Client: The target is a protostome receptor protein-tyrosine kinase, at a site mixing greasy side chains with positively charged ones. How can a nanobody cover the first kind while accommodating the second?

Target sequence: MVHGDLADLLRRNNPVMRSSDRDITLEKTDLIDISLQIANGMTYLTSKHFVHRDLATRNCLVGEGFVVKISDFGMARNVYTCDYYRIGRSRMLPVLWMSPESMKYGRFTTESDIWAFGVVLWEIFSYGRQPYYGIDTTWCLKFRELQ

Starting nanobody, numbered sequentially rather than by an antibody scheme: EVQLVESGGGLVQAGDSLRLSCTASGRDSDYALVAWFRQAPGKEREFVSVIFQIRGYSDYADSVRGRFSISADSAKNTVYLQMNSLKPEDTAVYYCAVPSDDSDGWWREKSFYDHWGQGTQVTVSS

Consultant: It starts with CDR2 and CDR3 against the target's Ile87, Val95 and Met103, and arginines near the target's Lys104. All structures and outcomes here are computed predictions, plausible but unverified by measurement.

Client: Does the binder hold more or less avidly with asparagine in place of Asp30 and methionine in place of Arg108?

Consultant: About equally, as predicted, so neither is kept. Asp30 in CDR1 only grazes the target's Arg86, while Arg108 in CDR3 faces the like charge of Lys104. Easing that repulsion sounds helpful, but the variant has no reliable pose to interpret.

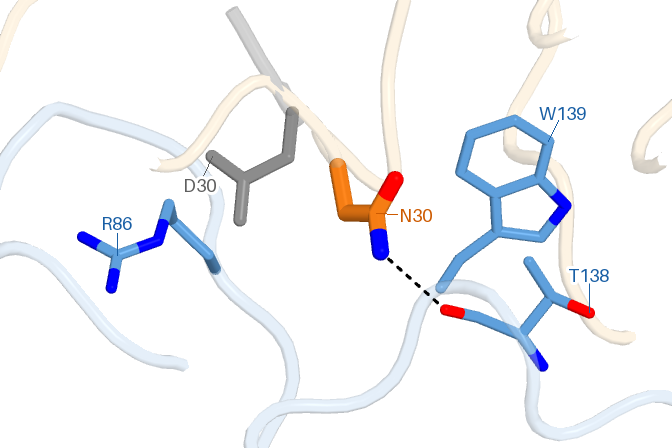
Asparagine in place of Asp30 near the target's Arg86, Thr138 and Trp139, with the old side chain gray, the new orange and target residues blue. These views use one predicted model apiece and draw its polar contacts as dashes; the text counts only contacts that most of the models share.

Client: Do threonine in place of Tyr31 and tryptophan in place of Phe52 improve or spoil binding?

Consultant: They improve predicted binding, giving a new working design. In CDR1, position 31 loses its contact with the target's Gly88. In CDR2, the larger ring at 52 keeps the target's Val95 and Met103 and trades Ile87 for Tyr85 and Leu93. The pose shifts, and the binder's Glu1 loses its salt bridge to Arg89. Broader hydrophobic coverage may help, though neither substitution is isolated.

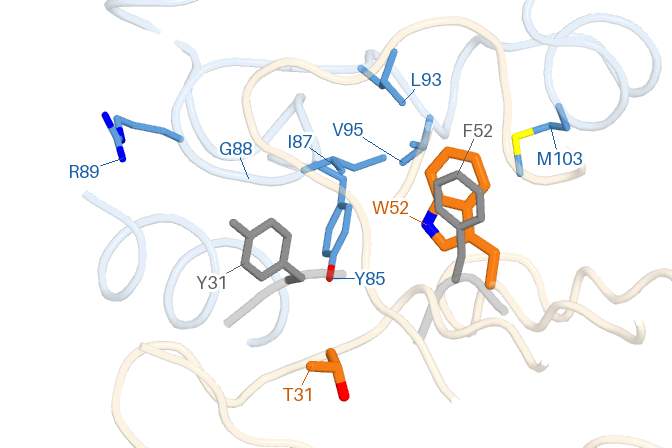
Tryptophan in place of Phe52 and threonine in place of Tyr31, with the target's Tyr85, Ile87, Gly88, Leu93, Val95 and Met103.

Client: Which way does binding move with aspartate in place of Tyr57?

Consultant: Downward, in the model. This CDR2 tyrosine rests against the target's Lys104. An acid might pair with that lysine, but no dependable pose emerges, and the ring's surface may matter more.

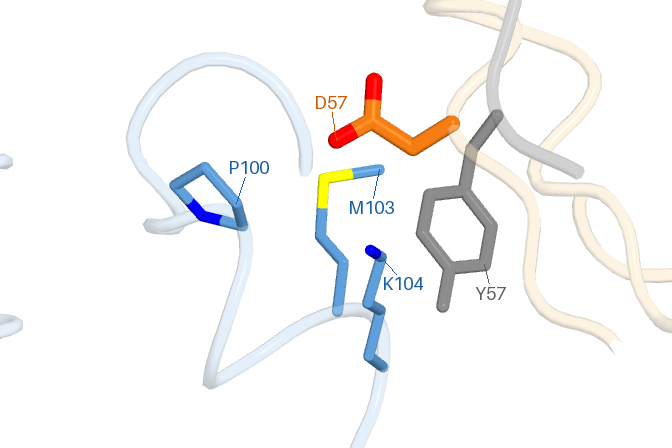
Aspartate in place of Tyr57, near the target's Pro100, Met103 and Lys104.

Client: Would tyrosine in place of Gly105 disrupt binding?

Consultant: Yes, predicted binding weakens. This CDR3 glycine hydrogen-bonds through its backbone to the target's Arg91. The variant's placement is uncertain, but a bulky residue may resist the loop shape that bond requires.

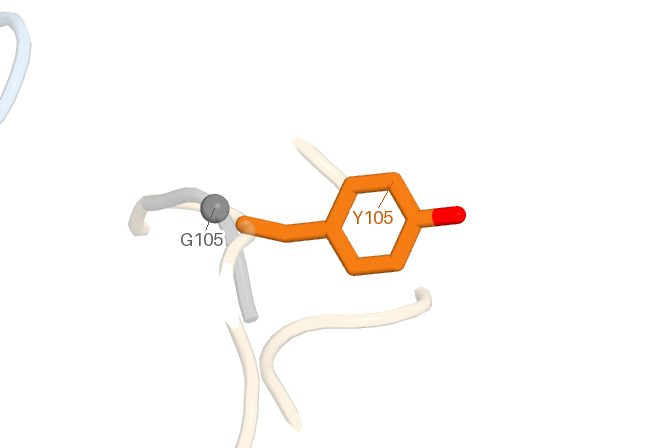
Tyrosine in place of the binder's Gly105, with no target residue close enough to draw.

Client: Is binding more or less avid with leucine in place of Ile54 and serine in place of Asp101?

Consultant: Less avid, by prediction. Ile54 in CDR2 touches the target's Tyr85, Val95 and Trp139, whereas leucine keeps only Trp139. In CDR3, position 101 moves from the target's Gly88 to Arg89 and loses its charge. Either poorer hydrophobic fit or the missing acid could be responsible.

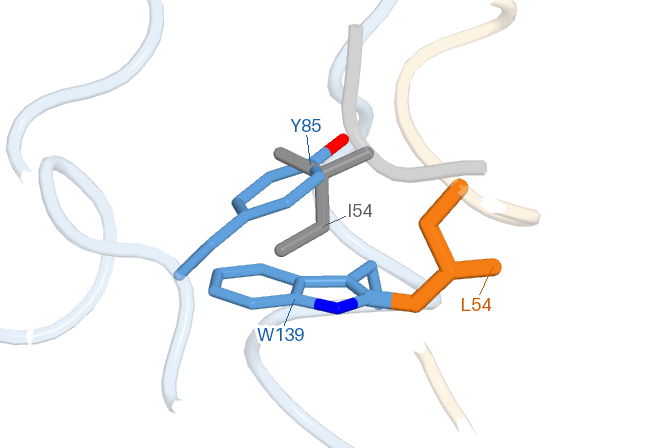
Leucine in place of Ile54 by the target's Tyr85 and Trp139, with the old binder laid onto the new pose.

Client: Do tryptophan in place of Tyr57 and serine in place of Asp101 help or harm?

Consultant: They harm computed binding. Position 57 swaps the target's Lys104 for Met103. Serine touches Gly88 and Arg89 and makes a backbone hydrogen bond to Ser90, but the binder's Arg55 loses its bond to the target's Met98 backbone. Both serine variants decline, though neither tests it alone.

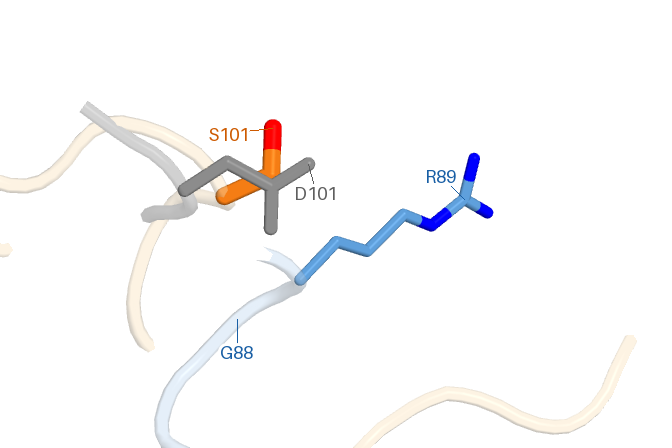
Serine in place of Asp101, beside the target's Gly88 and Arg89.

Client: Where does lysine in place of Tyr57 take binding?

Consultant: Sharply downward, the model predicts. No trustworthy pose results, but exchanging a ring that leans on the target's Lys104 for another positive charge plausibly adds repulsion to lost contact.

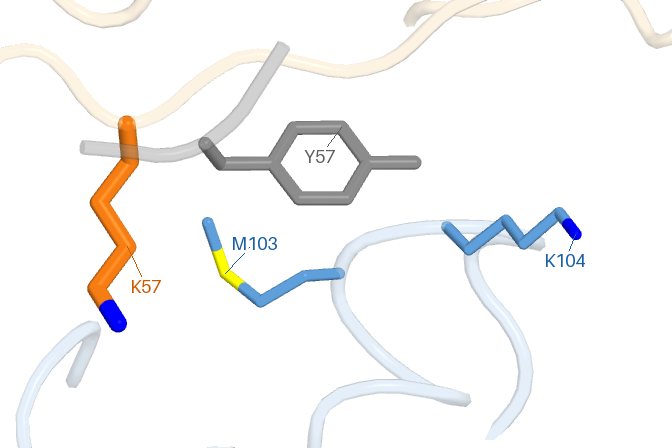
Lysine in place of Tyr57, near the target's Met103 and Lys104.

Client: Would glutamate in place of Asp101 and phenylalanine in place of Trp106 disrupt binding?

Consultant: Yes, severely, in the prediction. Trp106 in CDR3 nestles among the target's Arg91, Leu93, Met98, Met103, Tyr105 and Gly106, hydrogen-bonding to the backbone of Met103 and Lys104. Phenylalanine is smaller and lacks the ring NH. With the pose unresolved, though, the longer acid replacing Asp101 beside Gly88 may share the blame.

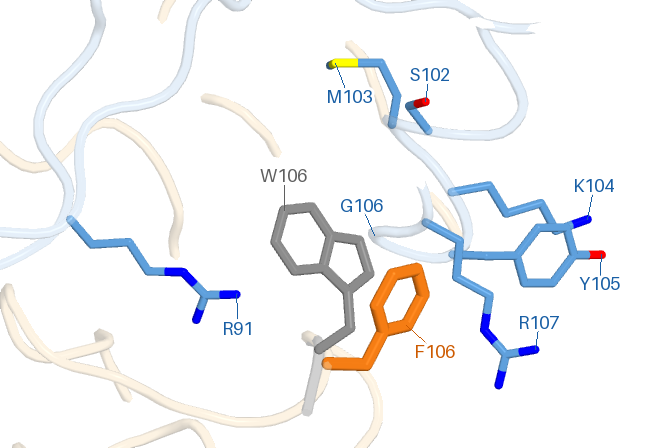
Phenylalanine in place of Trp106, laid onto the earlier pose near the target's Arg91, Met103, Lys104 and Tyr105.

Client: Do proline in place of Gly56 and tryptophan in place of Gly105 make binding more or less avid?

Consultant: Less avid, as modelled, with no settled pose. Gly56 in CDR2 has no lasting target contact, while Gly105 supplies the backbone bond to Arg91. Either substitution could strain its loop.

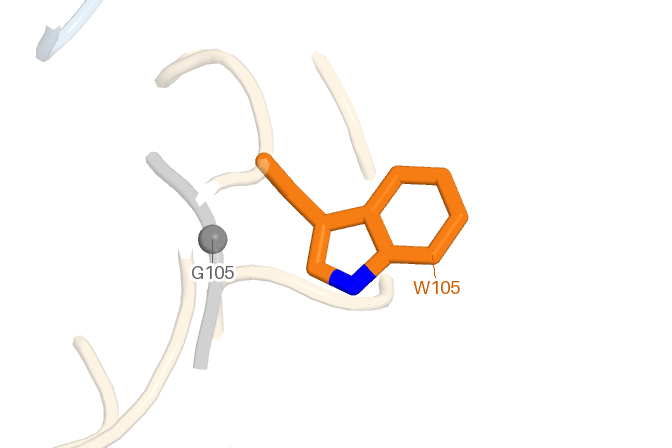
Tryptophan in place of the binder's Gly105, with no target residue within drawing range.

Client: Does glycine in place of Ser100 improve or spoil binding?

Consultant: It improves predicted binding and joins the working design. Both residues at this CDR3 position merely brush the target's Ile87 and Gly88, so contacts don't explain the gain. Extra backbone freedom might.

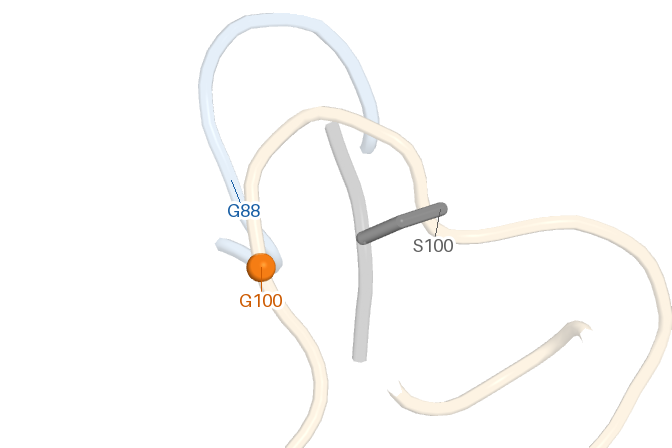
Glycine in place of Ser100, beside the target's Gly88.

Client: Which direction does binding take with phenylalanine in place of Arg27?

Consultant: Steeply downward, by prediction, although neither residue at this CDR1 position holds a target contact. The binder's Ala32 and Ile54 leave the target's Tyr85, and Trp52 leaves Leu93, suggesting an indirect effect on how the loops sit.

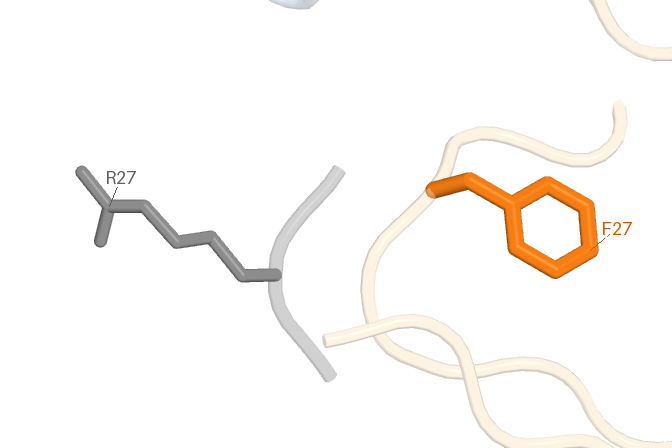
Phenylalanine in place of Arg27, with the old binder laid onto the new pose and no target residue close enough to draw.

Client: Would leucine in place of Trp52 and tyrosine in place of Arg108 disrupt binding?

Consultant: No, modelled binding strengthens, and both enter the working design. Leucine keeps the target's Tyr85 and Val95 but releases Leu93 and Met103. Tyr108 lies against Lys104 where arginine brought a like charge, and the binder's Asp59 gains a salt bridge to that lysine as Tyr57 leaves it. Better surroundings for Lys104 may explain this, but the substitutions aren't separated, and the earlier round with methionine suggests that removing the charge may not suffice.

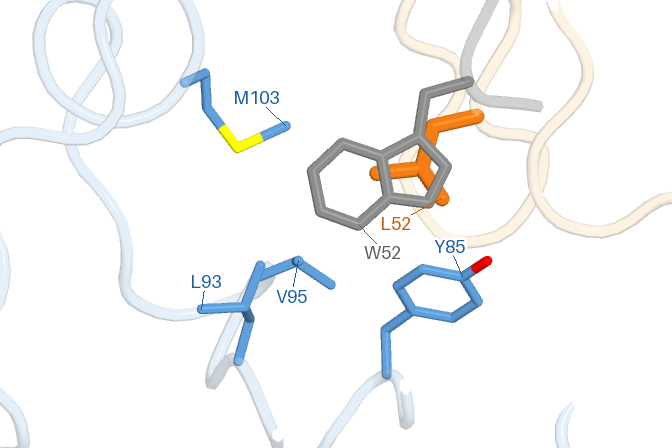
Leucine in place of Trp52, with the target's Tyr85, Leu93, Val95 and Met103.

Client: Is binding more or less avid with tyrosine in place of Arg55?

Consultant: Far less avid, in the model. This CDR2 arginine hydrogen-bonds to the target's Tyr132 and the backbone of Val95 and Met98, while lying against Leu96 and Met103. Tyrosine touches Tyr85, Val95 and Leu96 but makes none of those bonds, which probably accounts for the loss.

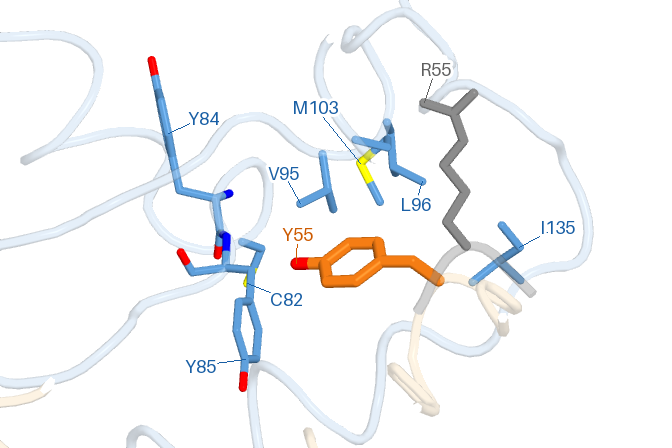
Tyrosine in place of Arg55, among target residues including Tyr85, Val95, Leu96 and Met103.

Client: Does glutamate in place of Trp106 help or harm binding?

Consultant: It greatly harms predicted binding, leaving no credible pose. A charged side chain presumably suits the largely nonpolar pocket around the target's Leu93, Met98 and Met103 poorly.

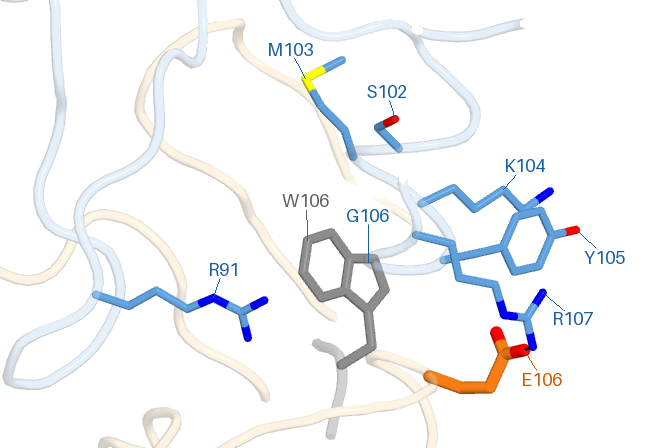
Glutamate in place of Trp106, near the target's Arg91, Met103, Lys104 and Tyr105.

Client: Which way does binding go with histidine in place of Trp106?

Consultant: Far downward, as computed, and the pose is uncertain. Histidine offers a ring NH, but probably lacks the bulk to fill that pocket while bonding to the target's Met103 backbone.

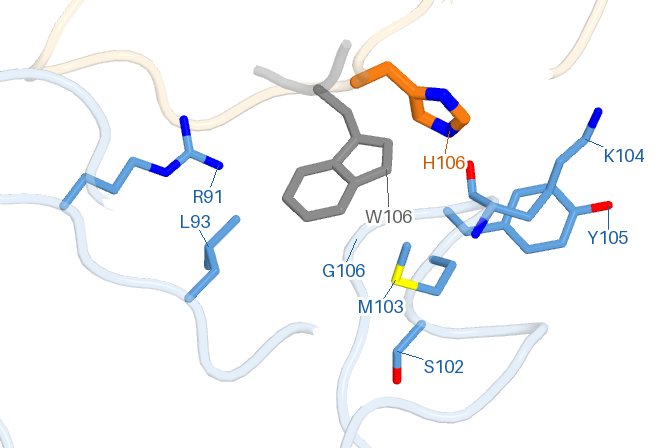
Histidine in place of Trp106, laid onto the earlier pose near the target's Leu93, Met103 and Tyr105.

Client: Which design comes out best?

Consultant: The one carrying Thr31, Leu52, Gly100 and Tyr108. It is predicted to bind far better than the start, with a confidently modelled interface.

Final sequence: EVQLVESGGGLVQAGDSLRLSCTASGRDSDTALVAWFRQAPGKEREFVSVILQIRGYSDYADSVRGRFSISADSAKNTVYLQMNSLKPEDTAVYYCAVPGDDSDGWWYEKSFYDHWGQGTQVTVSS

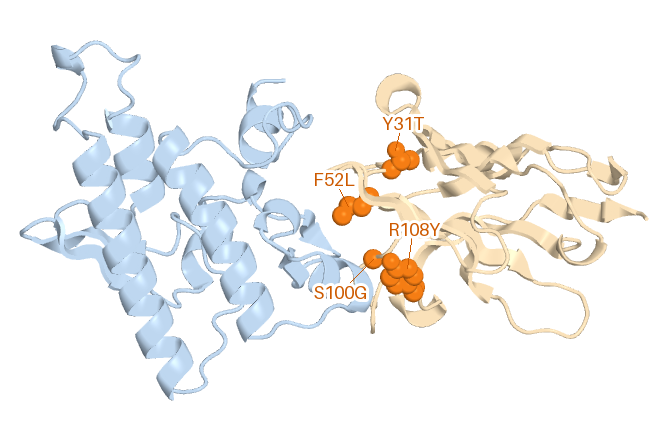
The final complex, with the target pale blue, the binder pale orange and side chains differing from the start as orange spheres.

Client: So what does this target want from a binder?

Consultant: The predictions favor tryptophan at binder position 106, filling the pocket by the target's Leu93, Met98 and Met103, and arginine at 55, bonding to backbone and Tyr132. Hydrophobic Leu52 and Ile54 cover the target's Tyr85 and Val95, while Tyr57 and Trp107 meet Met103. The target's positive charges suit acidic or aromatic partners: Asp59 and Tyr108 for Lys104, and Asp101 for Arg89. Glycine is favored at binder positions 100 and 105. The predictions argue against shrinking or charging Trp106, putting either charge at 57, adding bulk at 105, or trading Arg55 or even the noncontacting Arg27 for an aromatic ring.